Engineer: Which surface of the target does the binder cover? The target is a protein from an Oscillospiraceae bacterium that contains a class 1 helix-hairpin-helix DNA-binding motif.

Target sequence: MNVPGIGEIILEGLRDQVTVGAPSVTAASAGTTHEITQDYNSGLININTATASQLTALNGIGETKAAAIVEYREQYGDFGSVDELLNVPGIGEKTLANIRGQITV

Starting binder, a 70-residue minibinder: SDEFIEALLNNEETRKVYKKLIKIIKENKDKLSEKELLRLIKDYLRKKFGGDPKIIRAFMELVVKFMKKQ

Predicted structure:
Amino acid sequence: MNVPGIGEIILEGLRDQVTVGAPSVTAASAGTTHEITQDYNSGLININTATASQLTALNGIGETKAAAIVEYREQYGDFGSVDELLNVPGIGEKTLANIRGQITV
Amino acid sequence: SDEFIEALLNNEETRKVYKKLIKIIKENKDKLSEKELLRLIKDYLRKKFGGDPKIIRAFMELVVKFMKKQ
């Protein structure tokens, strides 16, 4: 018994990631980010561009940790991935796990 | 940190990576801003080591120290 839906389910997952990530968003982000960043990142906070004030919207991130995030990226450059937050004082595995779904780079 | 950095540099493969990073810095310091250069280095490290934060921190500490001496 063949299951044609398995291929289609996998394609939907890949299509969602590929379509959102590759063709339109990348081109728009490369050219102009002012309003696209705000709309496209609805619900996600970019840890490379957010102010310390904006970072405090994240669960478990108060003023001290938000300042530490900004200080880290000023000293060592923009975060290459969200996992790099583990290098920020006061941010451990539990805090990262709590905010991983709320942030992007 | 000190023991991890020493262990990192006692490996031939990781010493080659560090030498490559120094070459990248020297080749690009007059072409790129510091921010752009640090990002280029992190992108290289992430491709090489999968984005492990301990490895990133160790190399970036070395790189930033090297860049301050320039």
């Amino acid at each position: 018994m063949n299951v044609p839906g398995i291929g289609e389910i996998i394609l939907e997952g890949l299509r969602d990631q590929v379509t959102v990530g590759a063709p339109s968003v990348t081109a728009a982000s490369a050219g102009t980010t002012h309003e696209i960043t705000q709309d496209y990142n609805s619900g996600l906070i970019n840890i490379n561009t957010a102010t310390a004030s904006q970072l405090t919207a994240l669960n478990g991130i108060g003023e001290t940790k938000a300042a530490a995030i900004v200080e880290y990226r000023e000293q060592y450059g923009d975060f290459g991935s969200v996992d790099e937050l583990l290098n920020v004082p006061g941010i451990g595995e539990k805090t990262l796990a709590n905010i991983r779904g709320q942030i992007t780079v | 940190s000190d023991e991890f950095i020493e262990a990192l540099l006692n490996n031939e493969e990781t010493r080659k990576v560090y030498k490559k990073l120094i070459k990248i810095i020297k080749e690009n310091k007059d072409k790129l801003s510091e921010k752009e250069l640090l990002r280029l280095i992190k992108d290289y490290l992430r491709k090489k080591f999968g984005g492990d934060p301990k490895i990133i921190r160790a190399f970036m500490e070395l790189v930033v120290k090297f860049m301050k001496k320039q």

Analyst: It covers a helical stretch bearing the target's Tyr76, a loop containing Gly77 and Asp78, and a following helix with Glu84 and Asn87. The binder meets this aromatic and acidic patch with its third and fourth helices. All the structures are computed, as is every verdict on whether binding improves, weakens or holds; nothing is measured.

Engineer: Each round changes the reference, the best binder so far. What happens with lysine 42 to arginine plus aspartate 43 to arginine, in helix 3?

Analyst: Predicted affinity falls sharply. The binder's Lys42 hydrogen bonds to the target backbone at Tyr76, Gly77 and Asp78 and forms a salt bridge with Glu84, while its Asp43 has no stable contact. The variant cannot be placed reliably, so neither change can be singled out.

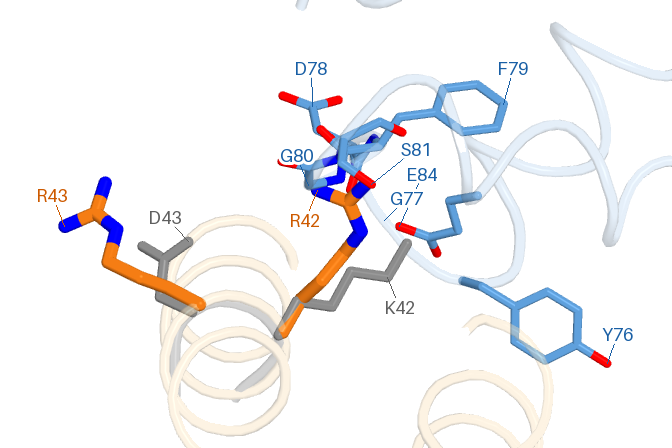
Lysine 42 to arginine and aspartate 43 to arginine near target Tyr76, Asp78 and Glu84, with old side chains gray, new ones orange and target residues blue. Dashes in these pictures mark polar contacts in a single prediction; some don't hold up in repeat predictions, and the text doesn't count them.

Engineer: What about leucine 38 to tryptophan in helix 3, with methionine 60 to tryptophan in helix 4?

Analyst: That is expected to hurt. Position 38 moves from the target's Gly77 to Tyr76, and position 60, which only grazed Tyr76, now rests against Tyr72, Tyr76 and Asn87. But the binder shifts, losing its hydrogen bonds from Pro53 to Asn87 and from Arg57 to Tyr76, along with Ile56's packing on Glu84. The added bulk probably displaces more than it contributes.

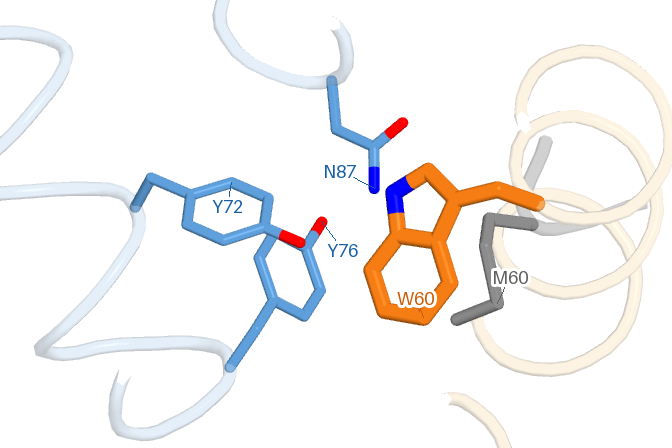
Methionine 60 to tryptophan beside target Tyr72, Tyr76 and Asn87.

Engineer: And arginine 46 to serine with valine 64 to phenylalanine?

Analyst: This is a much poorer predicted binder, with no dependable placement. In the reference, Arg46 in helix 3 brushes the target's Gly80 and Ser81, and Val64 in helix 4 lies against Tyr76. Lost positive charge or a crowding ring could each be responsible.

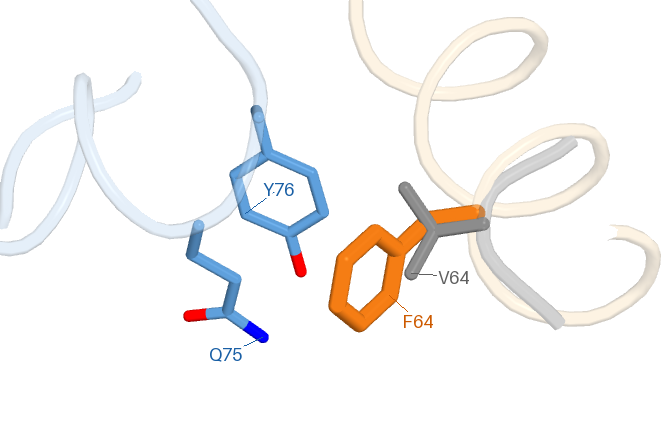
Valine 64 to phenylalanine near target Gln75 and Tyr76.

Engineer: Suppose we combine glutamate 34 to arginine with lysine 42 to arginine, both in helix 3.

Analyst: Predicted affinity rises, and this becomes the reference. Glu34 had no lasting contact, whereas Arg34 hydrogen bonds to the target backbone at Glu74 and Gln75. Arg42 keeps the Glu84 salt bridge and the backbone bonds to Tyr76 and Asp78, though not Gly77. The binder repositions: its Arg46 pairs with Glu84, Pro53 reaches Asp83, and Arg57 loses its bond to Tyr76.

Extra positive charge plausibly suits this acidic surface, but the changes share the credit. Since Arg42 is accommodated here, suspicion for the first round shifts toward Arg43.

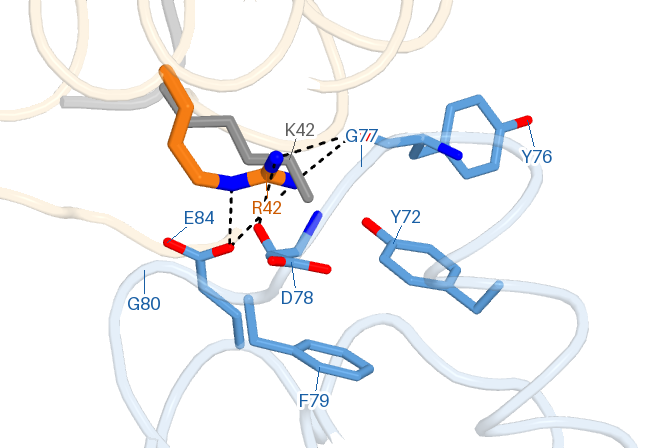
Lysine 42 to arginine among target Tyr76, Gly77, Asp78 and Glu84.

Engineer: How do leucine 38 to isoleucine and arginine 39 to glycine fare together?

Analyst: They are predicted to destabilize the complex severely, leaving its arrangement uncertain. The binder's Leu38 was nestled against the target's Tyr76 and Gly77, with Arg39 just reaching Asp78. Isoleucine branches closer to the backbone and glycine tends to weaken helices, so either might disturb helix 3.

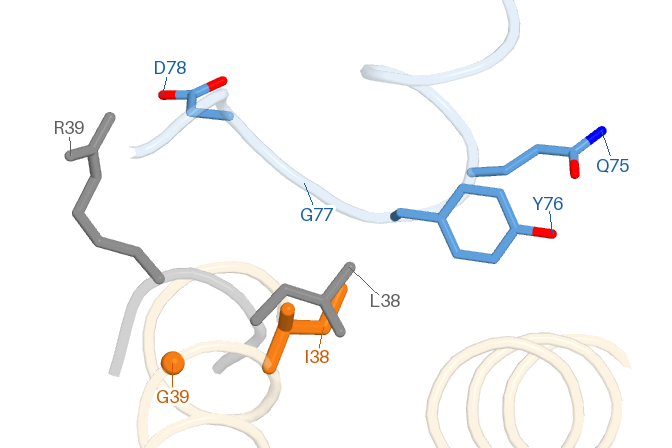
Leucine 38 to isoleucine and arginine 39 to glycine near target Tyr76, Gly77 and Asp78.

Engineer: What does isoleucine 41 to valine do, in the same helix?

Analyst: It gives a better predicted binder and joins the reference. Neither side chain has a steady contact with the target, so the contacts don't explain the gain.

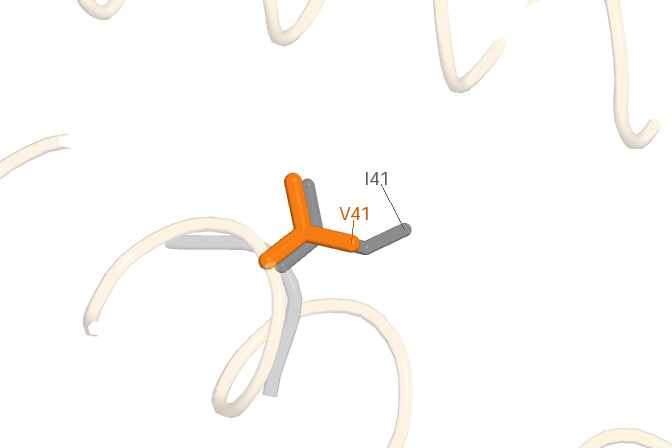
Isoleucine 41 to valine, with no target residue close enough to be drawn.

Engineer: And arginine 42 to glutamine?

Analyst: Predicted affinity is lower. Gln42 still hydrogen bonds to the target backbone at Tyr76 and Asp78, but being neutral, it cannot form the Glu84 salt bridge. The binder's Lys35 also loses its salt bridge with Asp78. New contacts from Arg46 to the Asp78 backbone and from Pro53 to Glu84 don't compensate, which suggests that charge matters at position 42.

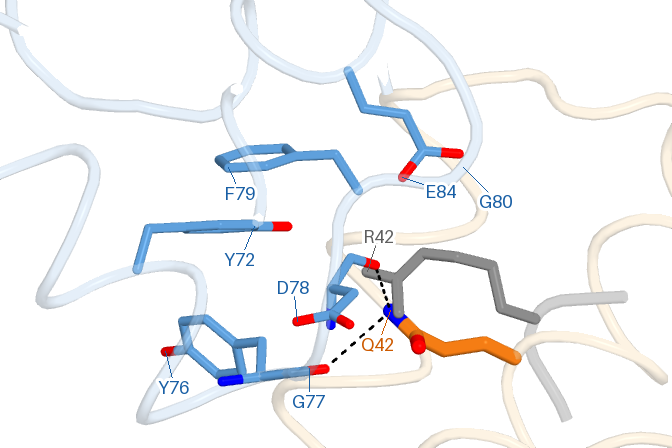
Arginine 42 to glutamine among target Tyr76, Asp78 and Glu84.

Engineer: In helix 4, what about arginine 57 to histidine?

Analyst: The change is expected to help, and it is carried forward. Both side chains pack against the target's Tyr72, Tyr76 and Asn87, but the hydrogen bond, which Arg57 makes to Tyr76 in this reference, switches to Tyr72. The binder's Pro53 also gains contact with Glu84. A compact, polar ring seems well matched to these tyrosines.

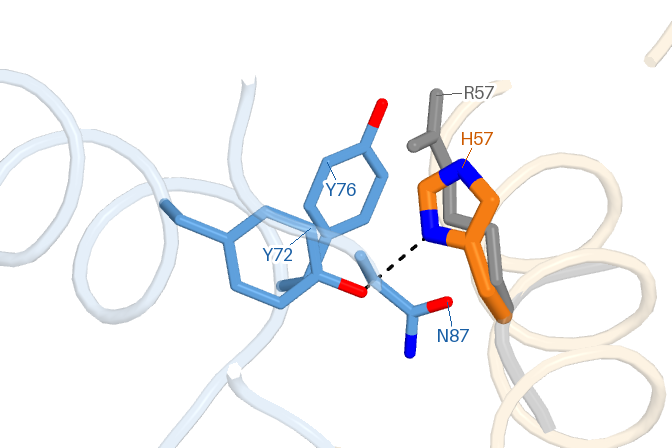
Arginine 57 to histidine beside target Tyr72, Tyr76 and Asn87.

Engineer: How does proline 53 to serine go, in that helix?

Analyst: Predicted affinity falls steeply. Ser53 preserves the backbone hydrogen bond to the target's Asn87 and the packing on Glu84, but loses Asp83. Proline's nonpolar ring may fill this spot better than a small polar group, although that loss hardly accounts for so large a drop.

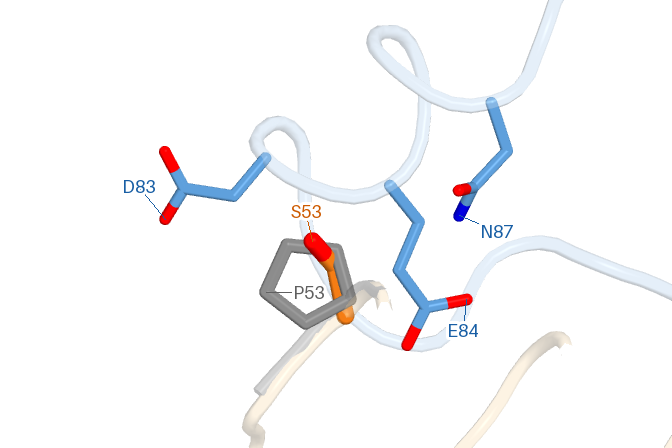
Proline 53 to serine near target Asp83, Glu84 and Asn87.

Engineer: What of asparagine 10 to arginine, in helix 1?

Analyst: Predicted affinity is essentially unchanged, so the reference stays. The binder shifts, but neither residue engages the target consistently. Positive charge away from the interface appears to add little.

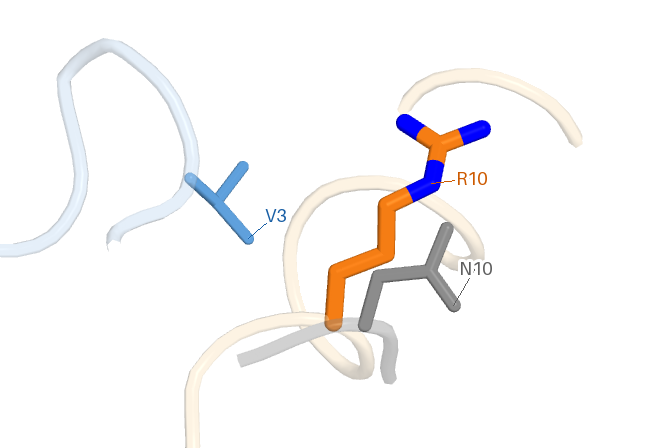
Asparagine 10 to arginine, with target Val3 drawn.

Engineer: And arginine 42 to lysine together with arginine 46 to leucine?

Analyst: The pair makes a poorer predicted binder. Lys42 keeps the salt bridge to the target's Glu84 and bonds to the backbone from Tyr76 through Asp78. Leu46, however, gives up arginine's packing on Gly80 and its own Glu84 salt bridge. The binder shifts, bringing its Glu61 onto Tyr76. Position 46 looks the likelier cause, though it isn't isolated.

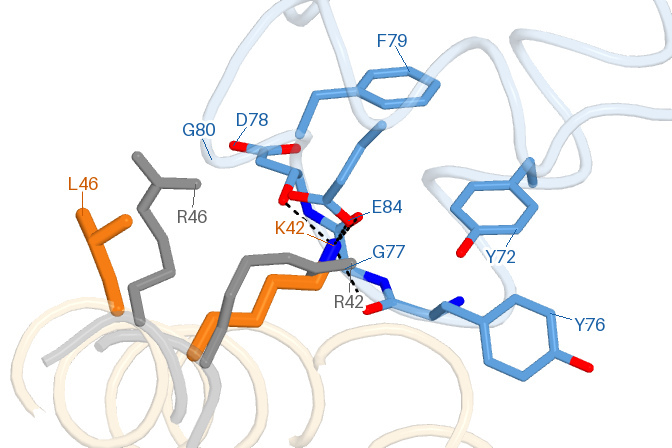
Arginine 42 to lysine and arginine 46 to leucine near target Asp78, Gly80 and Glu84.

Engineer: What happens with glutamate 61 to tyrosine, in helix 4?

Analyst: Predicted affinity holds about level, and the change isn't kept. Glu61 only skims the target's Tyr76, while Tyr61 packs against it as the binder moves. More contact with that ring is apparently not enough by itself.

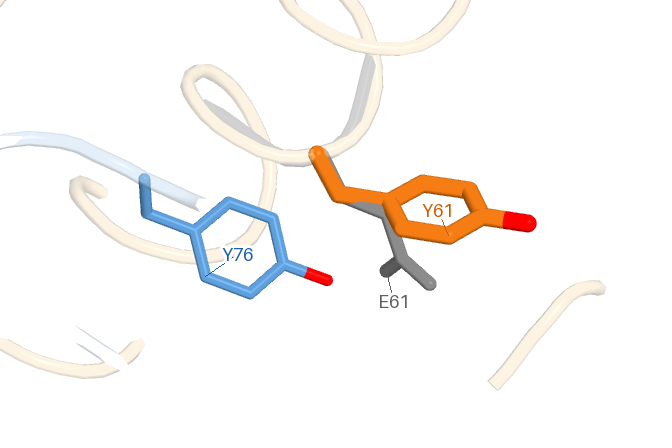
Glutamate 61 to tyrosine beside target Tyr76.

Engineer: And histidine 57 to phenylalanine?

Analyst: That is predicted to destabilize the complex. Phe57 touches the same target residues, Tyr72, Tyr76 and Asn87, but cannot hydrogen bond to Tyr72. Arginine and histidine each can bond to a tyrosine here, so the position seems to need polarity as well as shape.

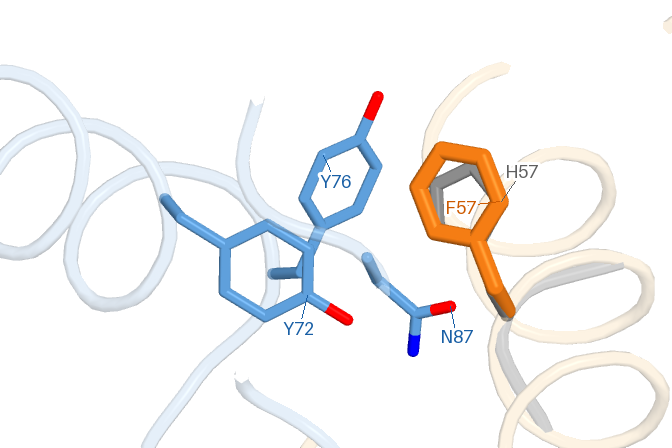
Histidine 57 to phenylalanine beside target Tyr72, Tyr76 and Asn87.

Engineer: How about glutamate 3 to tyrosine, in helix 1, with proline 53 to valine?

Analyst: Predicted binding stays about the same, and so does the reference. Position 3 has no regular target contact either way. Val53 reproduces proline's packing on the target's Asp83 and Glu84 and its backbone bond to Asn87, while the binder's Glu61 gains contact with Tyr76. Set beside serine, this suggests that nonpolar bulk matters more than proline itself.

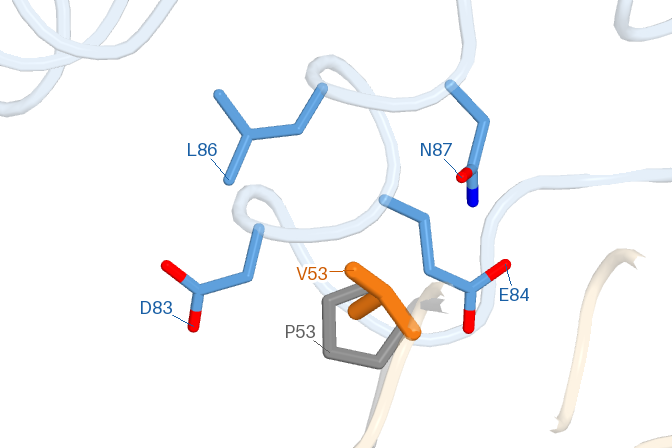
Proline 53 to valine near target Asp83, Glu84, Leu86 and Asn87.

Engineer: What does isoleucine 56 to aspartate do, in helix 4?

Analyst: It is expected to hurt. Ile56 lightly touches the target's Glu84, and Asp56 puts a negative charge beside that negative side chain. The binder's Arg46 loses Gly80 and its Glu84 salt bridge, and Pro53 loses Glu84 too. Repulsion probably unsettles these neighbors.

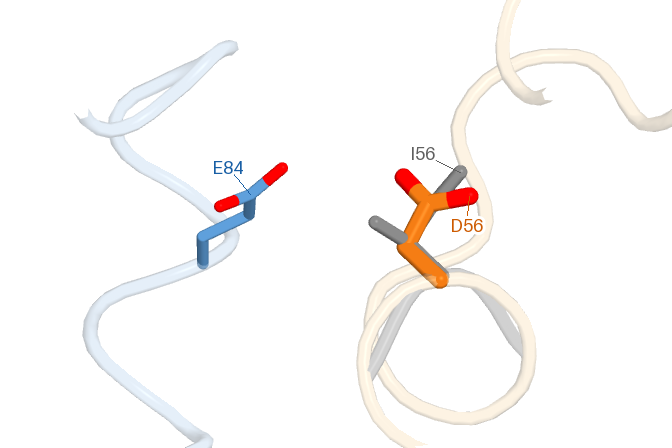
Isoleucine 56 to aspartate beside target Glu84.

Engineer: And methionine 60 to leucine?

Analyst: Predicted affinity barely moves, so methionine stays. Both side chains rest on the target's Tyr76, and the binder's Arg42 adds a backbone bond to Gly77 without evident benefit. Either medium-sized hydrophobic residue seems to serve.

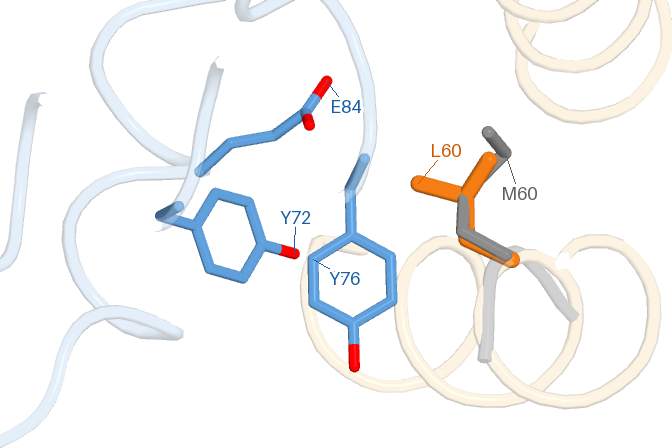
Methionine 60 to leucine near target Tyr72, Tyr76 and Glu84.

Engineer: Which design comes out best overall?

Analyst: The one combining glutamate 34 to arginine, isoleucine 41 to valine, lysine 42 to arginine and arginine 57 to histidine. Its predicted affinity is far higher than the starting binder's, and its interface is modelled with confidence.

Final sequence: SDEFIEALLNNEETRKVYKKLIKIIKENKDKLSRKELLRLVRDYLRKKFGGDPKIIHAFMELVVKFMKKQ

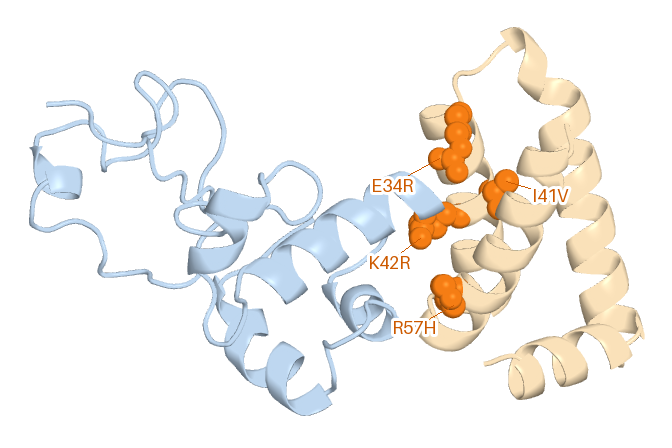
The whole final complex, with the target pale blue, the binder pale orange and side chains that differ from the start as orange spheres.

Engineer: So what does this target want from a binder?

Analyst: The predictions favor a positively charged face on helix 3. The binder's Arg42 and Arg46 pair with the target's Glu84, and Lys35 with Asp78, while Arg34 and Arg42 hydrogen bond to the target backbone. Moderately sized hydrophobic residues at binder positions 38, 60 and 64 cover the target's Tyr76. Helix 4 does best with a polar ring at 57, bonding to Tyr72, and proline or valine at 53, against Asp83 and Glu84. Valine is favored at 41 for reasons the contacts don't reveal.

The predictions argue against neutral glutamine at 42, serine at 53, phenylalanine at 57 and negative charge at 56. Paired changes also counsel caution about bulky rings at 38, 60 and 64, glycine at 39, arginine at 43 and removing the charge at 46.